# Side-chain swaps in an antibody Fv against a bacterial RidA family protein

The target was a bacterial RidA family protein: MSGGIEAQTKQVMENLSDVLREAKTDFDNVIFARVYLVNFQDFDKMNAVYEQYFAKGKLPARTCIGVTGLAVGASVEIDFIVAV

The starting Fv, numbered sequentially along each chain: VH: EVQLLESGGGLVQPGGSLRLSCAASGFTFSTAYMSWVRQAPGKGLEWVSSIYEGSSNTYYADSVKGRFTISRDNSKNTLYLQMNSLRAEDTAVYYCARGPDSYSDSPDSQSVWGQGTTVTVSS VL: QAVLTQPASLSASPGASASLTCTLRSGISVDFYNIYWYQQKPGSPPQYLLRYLSESRKQQGSGVPSRFSGSKDASANAGILLISGLQSEDEADYYCMIYQDGSDVFGGGTKLTVL

Structure prediction before any mutation:
Amino acid sequence: MSGGIEAQTKQVMENLSDVLREAKTDFDNVIFARVYLVNFQDFDKMNAVYEQYFAKGKLPARTCIGVTGLAVGASVEIDFIVAV
Amino acid sequence: EVQLLESGGGLVQPGGSLRLSCAASGFTFSTAYMSWVRQAPGKGLEWVSSIYEGSSNTYYADSVKGRFTISRDNSKNTLYLQMNSLRAEDTAVYYCARGPDSYSDSPDSQSVWGQGTTVTVSS
Amino acid sequence: QAVLTQPASLSASPGASASLTCTLRSGISVDFYNIYWYQQKPGSPPQYLLRYLSESRKQQGSGVPSRFSGSKDASANAGILLISGLQSEDEADYYCMIYQDGSDVFGGGTKLTVL
């Protein structure tokens, strides 16, 4: 992953948007999100981008934790649980 | 069919109080992101306050923080703005607005505005 | 420092195109925000036109003609509202807005005159 935390978050959310579209669903049906940050000081910048992808007032339950590292030197990783 | 009808505007002296109401119909009010936006005479739009689903997730512009309180009554499909310690610079048309939501293509996610109610703060 | 800056006025001829800009202040990148656009005619409340995050993630407002479109100019750090095929009814004030940390932040508005 390249770019700063905002660019990496955007790329992750766009990748997840593609996955949701392939599954014929959308962000409104996400019921859990898990966010992993290598540097927890990045939370506010990550969140500013993250929240652009959800309907206001309909954010899923979320766990956000700091980790010592992510694959390929990434600064952020996100996964979803989706209602079908 | 979506309607937002503001009321409660009027003339008030500086330091006074006023409560604005916004009656909503034609959509699921209880889950909607709702806002107050004002426009002073001859000026642009200024966001005032927003409330998410529920009553405790509220946000305010710095210019009104501590003086204004947004609230909602889902049983009456009504949004409120309690305005205290009013100042001359609070004079404006106050609009009630739903949305916009950033993701969904649903008609319920689109921004809708009321006709506004006029608040005049003058000695 | 205003968060969003719009030119105060713009003029264009009927049938031409108008390109309205909404520039984000330094430190806030247009690339990461939905840019919302509103039209307001005299004596009326604002009406939602569209939002634009990217070509894959955008929304046209209900009943808004396709001659209204959104885009971004990353080098200028600006959202763009393009109105093609201008009609006299397009004469209005146009506001941009972003959602940031629980707040809706409006630009100062552009008065579009169709001559």
């Amino acid at each position: 992953m390249s770019g700063g935390i905002e660019a990496q978050t955007k790329q992750v959310m766009e990748n997840l948007s593609d996955v949701l579209r392939e599954a014929k669903t959308d962000f409104d049906n996400v019921i859990f999100a898990r966010v992993y940050l290598v540097n927890f000081q990045d939370f506010d910048k990550m969140n500013a981008v993250y929240e652009q992808y959800f309907a206001k007032g309909k954010l899923p339950a979320r766990t956000c934790i700091g980790v010592t590292g992510l694959a390929v030197g990434a600064s952020v990783e996100i996964d979803f649980i989706v209602a079908v | 069919e979506v309607q937002l009808l503001e009321s409660g505007g009027g003339l008030v002296q500086p330091g006074g109080s006023l409560r604005l109401s916004c009656a909503a119909s034609g959509f699921t009010f209880s889950t909607a992101y709702m806002s107050w936006v004002r426009q002073a005479p001859g000026k642009g739009l200024e966001w005032v306050s927003s409330i998410y689903e529920g009553s405790s997730n509220t946000y305010y512009a710095d210019s009104v923080k501590g003086r204004f309180t947004i609230s909602r009554d889902n049983s009456k499909n009504t949004l409120y703005l309690q305005m205290n310690s009013l100042r001359a610079e609070d004079t404006a048309v106050y609009y009630c607005a739903r949305g916009p939501d950033s993701y969904s293509d649903s008609p319920d996610s689109q921004s809708v505005w009321g006709q506004g109610t006029t608040v005049t703060v003058s000695s | 420092q205003a968060v969003l800056t719009q030119p105060a006025s713009l003029s264009a001829s009927p049938g031409a195109s108008a390109s309205l800009t909404c520039t984000l202040r330094s430190g806030i990148s247009v690339d990461f925000y939905n840019i919302y656009w509103y039209q307001q005619k005299p004596g009326s409340p604002p009406q939602y036109l569209l939002r634009y995050l990217s070509e894959s993630r955008k929304q046209q407002g209900s009943g808004v003609p396709s001659r209204f479109s959104g885009s971004k100019d990353a080098s200028a750090n600006a959202g763009i509202l393009l109105i093609s095929g201008l009609q006299s009814e397009d004469e209005a004030d146009y506001y941009c807005m972003i959602y940031q940390d629980g707040s809706d932040v409006f630009g100062g508005g552009t008065k579009l005159t169709v001559l």

Every structure described here, and every gain, loss or lack of change, came from computation rather than measurement.

## 1. VL F32E+Y33F

In CDR-L1, VL Phe32 lay against target Glu6, Ala7, Lys10 and Val49, while VL Tyr33 grazed target Ala48 and Gln52. Replacing them with glutamate and phenylalanine was predicted to be severely damaging, and the starting design was retained.

The variant had no reliable pose from which to read contacts. Placing a negative charge beside target Glu6, where a ring had covered nonpolar atoms, was a plausible cause, although neither swap was tested alone.

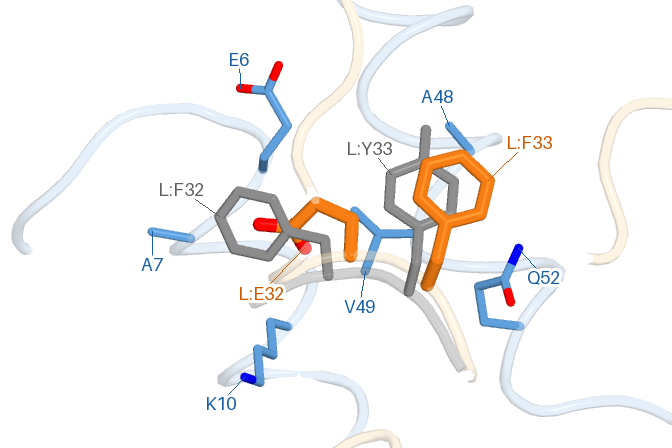
VL F32E+Y33F near target Glu6, Ala7, Lys10, Ala48, Val49 and Gln52, with old side chains gray, new ones orange and target residues blue. Only one of the repeated predictions is pictured each time, with dashes for its possible hydrogen bonds; the text follows the consensus of the predictions, so the two can differ.

## 2. VL Y33I+D104N

This variant put isoleucine at VL Tyr33, beside target Ala48 and Gln52, and asparagine at VL Asp104, which formed a salt bridge from CDR-L3 to target Lys56. The modelled interface deteriorated, so both swaps were dropped.

VL Ile33 only brushed target Gln52, and VL Asn104 had no lasting partner. VL Tyr99 lost contacts with target Glu51 and Gln52, though VL Ser54 gained a hydrogen bond to target Glu14. Either the missing charge or the missing ring could have been responsible.

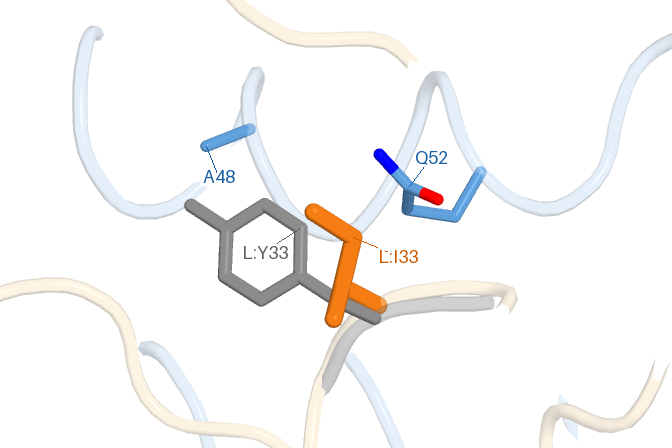
VL Y33I beside target Ala48 and Gln52.

## 3. VL N34S

VL Asn34 in CDR-L1 hydrogen-bonded to both the side chain and backbone of target Gln52. Shortening it to serine was predicted to diminish binding, and asparagine stayed.

Only the bond from the residue's own backbone survived, probably because serine lacked the amide's reach. New hydrogen bonds from VH Ser102 to target Asp28 and from VH Tyr103 to the target Gln52 backbone did not compensate.

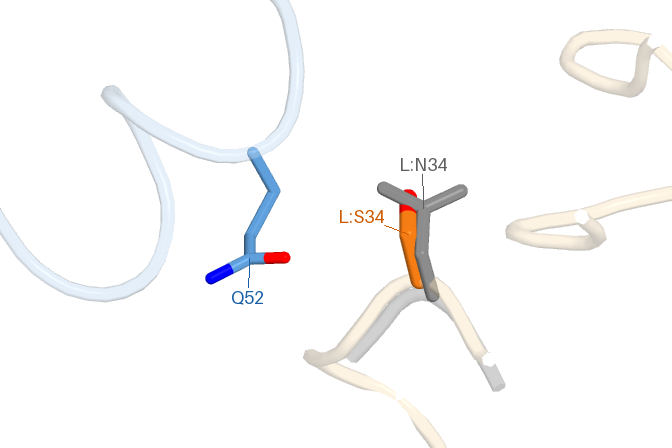
VL N34S beside target Gln52.

## 4. VL F32K+N34H

Lysine replaced VL Phe32 on the target patch around Ala7 and Lys10, and histidine replaced VL Asn34, the partner of target Gln52. The pair was predicted to destabilize the complex greatly and was discarded.

No dependable binding arrangement emerged. Lysine may have been repelled by target Lys10, and histidine may have fitted the amide's site poorly, but their effects could not be separated.

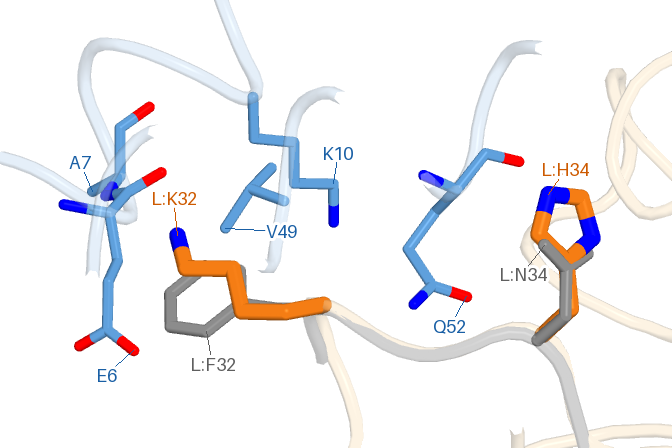
VL F32K+N34H with target Glu6, Ala7, Lys10, Val49 and Gln52.

## 5. VH Y33H

VH Tyr33 in CDR-H1 rested on target Lys56. Histidine was predicted to be tolerated, but offered no clear gain and was not adopted.

It rested on the same lysine, suggesting that a smaller flat ring could do the same job.

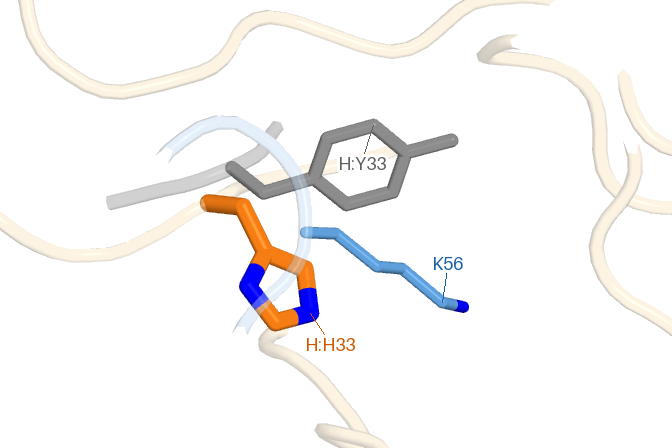
VH Y33H beside target Lys56.

## 6. VH D105N

VH Asp105 in CDR-H3 had no persistent contact with the target. Its neutral counterpart, asparagine, was predicted to boost binding, and this variant became the best design so far.

VH Asn105 lightly touched target Asp26. With target Asp28 also nearby, relief of repulsion between negative charges seemed a likelier reason than that faint contact.

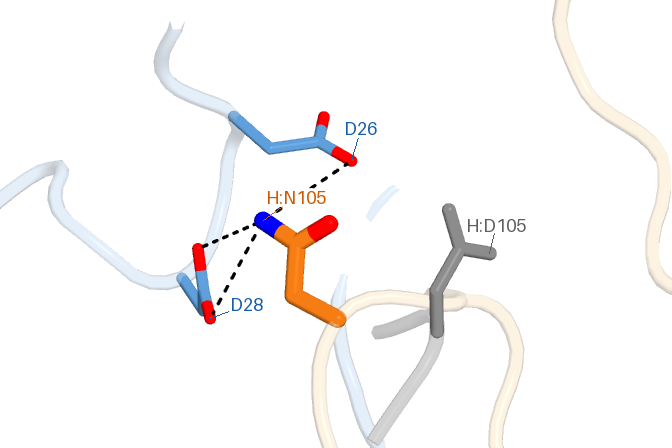
VH D105N near target Asp26 and Asp28.

## 7. VH T31Y + VL D101H

VH Thr31 in CDR-H1 skimmed target Lys58, and VL Asp101 in CDR-L3 skimmed target Glu51. With tyrosine and histidine in their places, the modelled interface held about level, and neither swap was carried forward.

The VH Tyr31 backbone hydrogen-bonded to target Lys58, and VL His101 bonded to target Glu51 through backbone and side chain. Such bonds may have done little more than replace bonds to water.

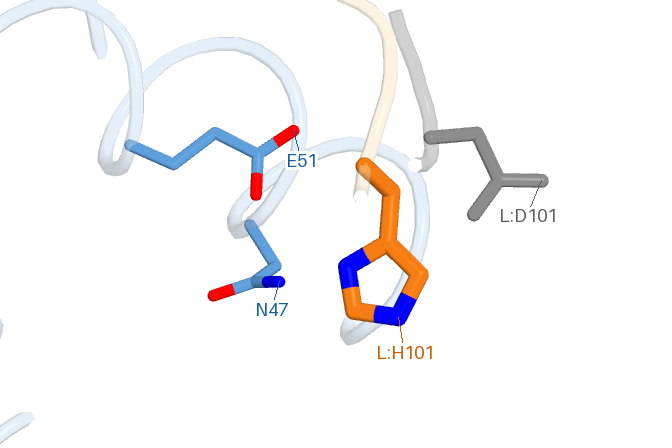
VL D101H near target Asn47 and Glu51.

## 8. VH G99D

VH Gly99, at the start of CDR-H3, made no regular target contact. Introducing aspartate was predicted to destabilize the complex, so glycine remained.

VH Asp99 formed a salt bridge with target Lys56, but VL Arg57 lost its packing against target Phe27. Burying a charge or restricting a flexible backbone may have cost more than the bridge returned.

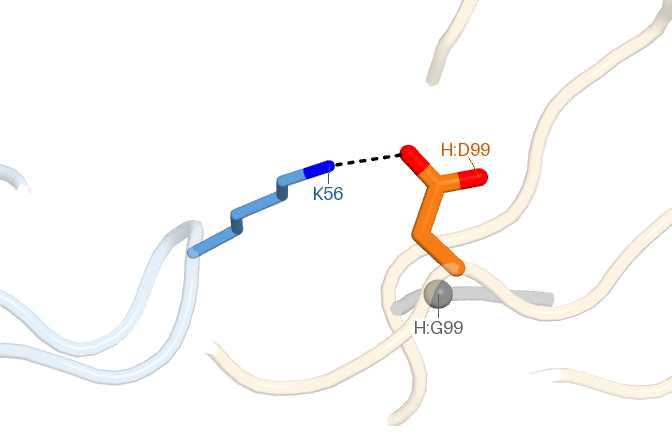
VH G99D beside target Lys56.

## 9. VH Y52F+G54D

In CDR-H2, VH Tyr52 leaned on target Gly57, while VH Gly54 had no stable contact. Changing them to phenylalanine and aspartate was predicted to be advantageous, and both joined VH D105N in the best design so far.

VH Phe52 kept the packing without the hydroxyl, and VH Asp54 found no partner. Elsewhere, the VH Thr31 backbone gained a hydrogen bond to target Lys58, while VL Tyr99 stopped packing against target Glu51. These contacts did not clearly explain the gain or single out either swap.

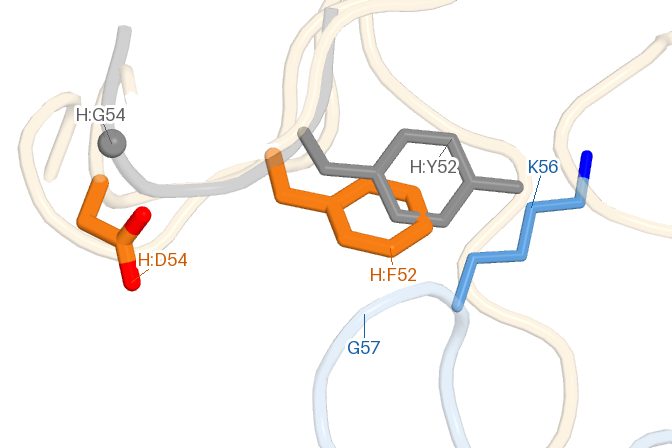
VH Y52F+G54D near target Lys56 and Gly57.

## 10. VH P100M+Y103F

Within CDR-H3, VH Pro100 grazed target Lys56, and VH Tyr103 lay against target Asp26 and Phe27. With methionine and phenylalanine there, the modelled interface improved, and both swaps were kept.

VH Met100 brushed target Ala55 and Lys56, VH Phe103 settled against target Tyr53, and VH Asp101 loosened from target Ala55. Losing the hydroxyl may have let the ring find a more hydrophobic seat, though removing proline could also have relaxed the loop.

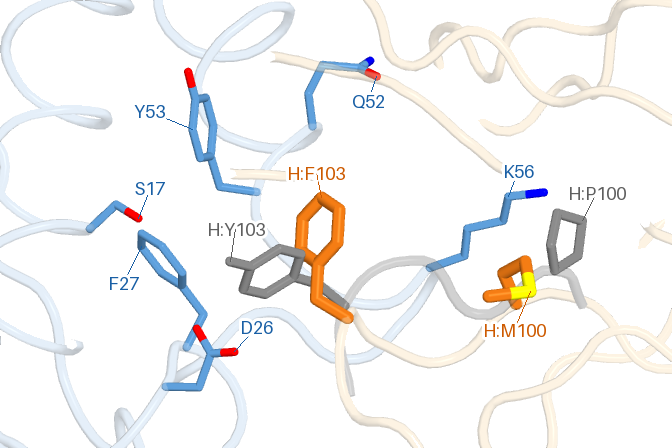
VH P100M+Y103F with target Asp26, Phe27, Gln52, Tyr53 and Lys56.

## 11. VL L53I+S56D

In CDR-L2, VL Leu53 packed against target Gln52 and Tyr53, and VL Ser56 hydrogen-bonded to target Glu14. Swapping in isoleucine and aspartate was predicted to diminish binding sharply, leaving the best design so far unchanged.

VL Ile53 retained only a light touch on target Gln52. VL positions 54 and 56 both lost their bonds to target Glu14, while VL Arg57 left target Phe27 and paired with that glutamate. Isoleucine's branching near the backbone may have spoiled the fit, and aspartate probably repelled the glutamate.

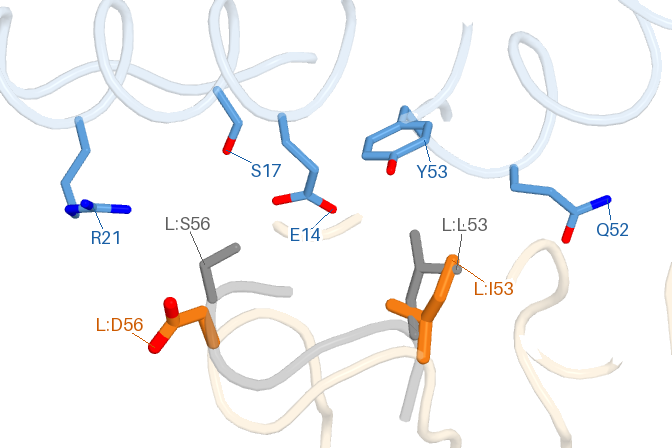
VL L53I+S56D with target Glu14, Ser17, Arg21, Gln52 and Tyr53.

## 12. VH D101I

VH Asp101 in CDR-H3 made only glancing contact with target Ala55 and Lys58. Isoleucine there was predicted to stabilize the complex and entered the best design so far.

Its contacts were equally slight and did not explain the result. A nonpolar side chain may have shed water more easily. On the other chain, VL Asp101 lost both a backbone hydrogen bond and a close like-charge approach to target Glu51.

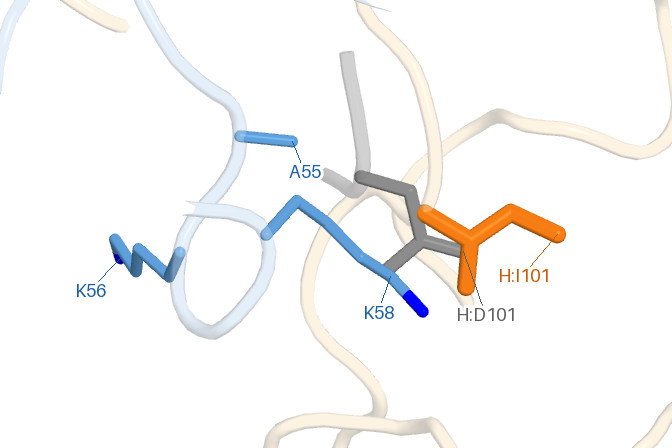
VH D101I near target Ala55, Lys56 and Lys58.

## 13. VL N34S

VL Asn34 still held target Gln52 through several hydrogen bonds when serine was tried again, now alongside the accumulated VH swaps. The modelled interface deteriorated markedly, and the swap was rejected.

Again only the residue's backbone bond remained. VL Arg51 gained a bond to the target Gln52 backbone, but VH Phe103 came away from target Phe54 and Ala55. That additional loss may have explained the larger penalty.

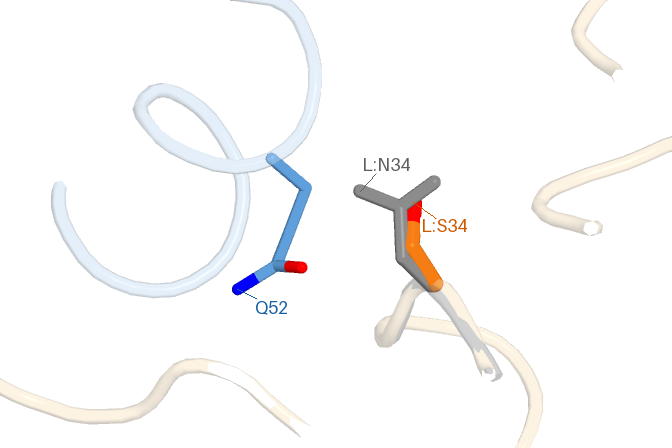
VL N34S next to target Gln52.

## 14. VL Y99W

VL Tyr99 in CDR-L3 lay against target Glu51 and Lys56, with its backbone bonded to target Gln52. Tryptophan left predicted binding essentially unchanged, so tyrosine stayed.

All these contacts persisted, suggesting that the site had room for a larger ring but little use for it.

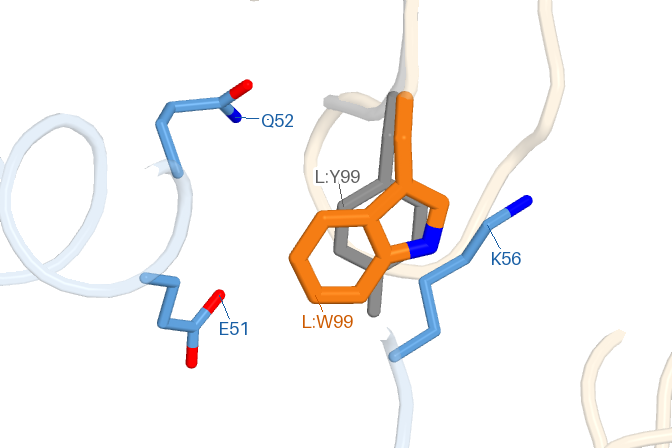
VL Y99W with target Glu51, Gln52 and Lys56.

## 15. VL Y33T

VL Tyr33 by now packed against target Gln52. Threonine in its place was predicted to be highly damaging and was not kept.

VL Thr33 scarcely reached that glutamine. VL Tyr99 lost its backbone bond to target Gln52 and VL Arg57 its salt bridge to target Asp26, although the VL Asp31 backbone gained a bond to target Lys10. The same VL Tyr99 bond had vanished in variant 2, so the ring at VL position 33 probably braced neighboring loops.

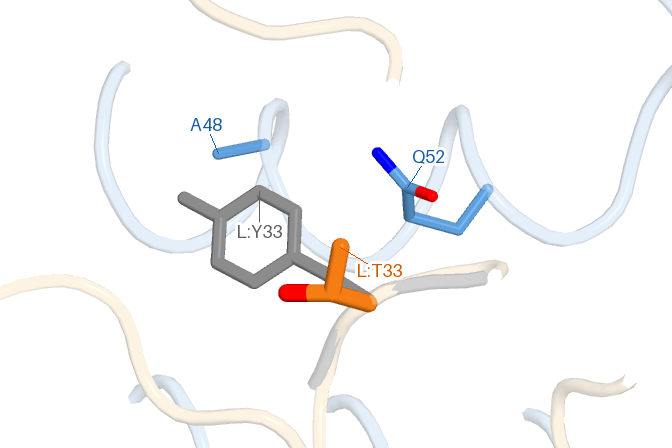
VL Y33T beside target Ala48 and Gln52.

## The resulting design and the target's preferences

Variant 12 was best overall, carrying VH Y52F+G54D+P100M+D101I+Y103F+D105N with VL unchanged. Its interface was confidently modelled, and it was predicted to bind far better than the starting design.

Its sequence: VH: EVQLLESGGGLVQPGGSLRLSCAASGFTFSTAYMSWVRQAPGKGLEWVSSIFEDSSNTYYADSVKGRFTISRDNSKNTLYLQMNSLRAEDTAVYYCARGMISFSNSPDSQSVWGQGTTVTVSS VL: QAVLTQPASLSASPGASASLTCTLRSGISVDFYNIYWYQQKPGSPPQYLLRYLSESRKQQGSGVPSRFSGSKDASANAGILLISGLQSEDEADYYCMIYQDGSDVFGGGTKLTVL

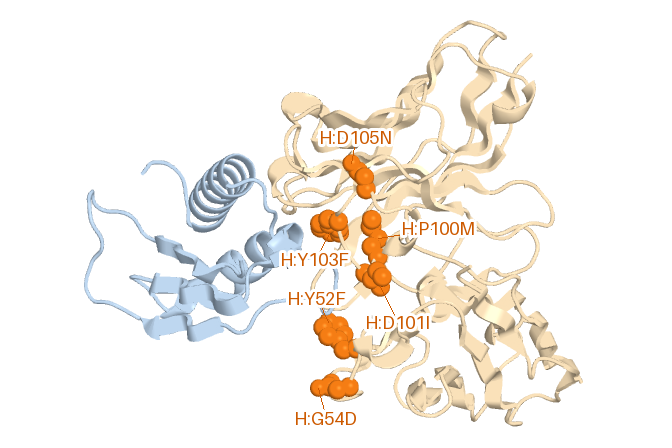
The final complex, with the target pale blue, the binder pale orange and side chains that differ from the start as orange spheres.

The predictions favored preserving the grip around target Gln52 and Tyr53: an amide at VL 34, an aromatic ring at VL 33 and probably leucine at VL 53. Paired swaps suggested, less firmly, keeping VL Phe32 against target Ala7 and Val49, VL Ser56 at target Glu14, and VL Asp104 at target Lys56. That lysine accepted either ring tried at VH 33 and VL 99. VL Arg57, never swapped, linked target Asp26, Phe27 and Tyr53.

In VH, the predictions favored a less acidic, more hydrophobic CDR-H3, with isoleucine at 101 and asparagine at 105. Phenylalanines at VH 52 and 103, each introduced within a pair, covered target Gly57 and Tyr53 through Ala55. The predictions argued against shrinking the side chains around target Gln52 or placing aspartate at VH 99 and, less certainly, against a charge at VL 32 or an acid facing target Glu14.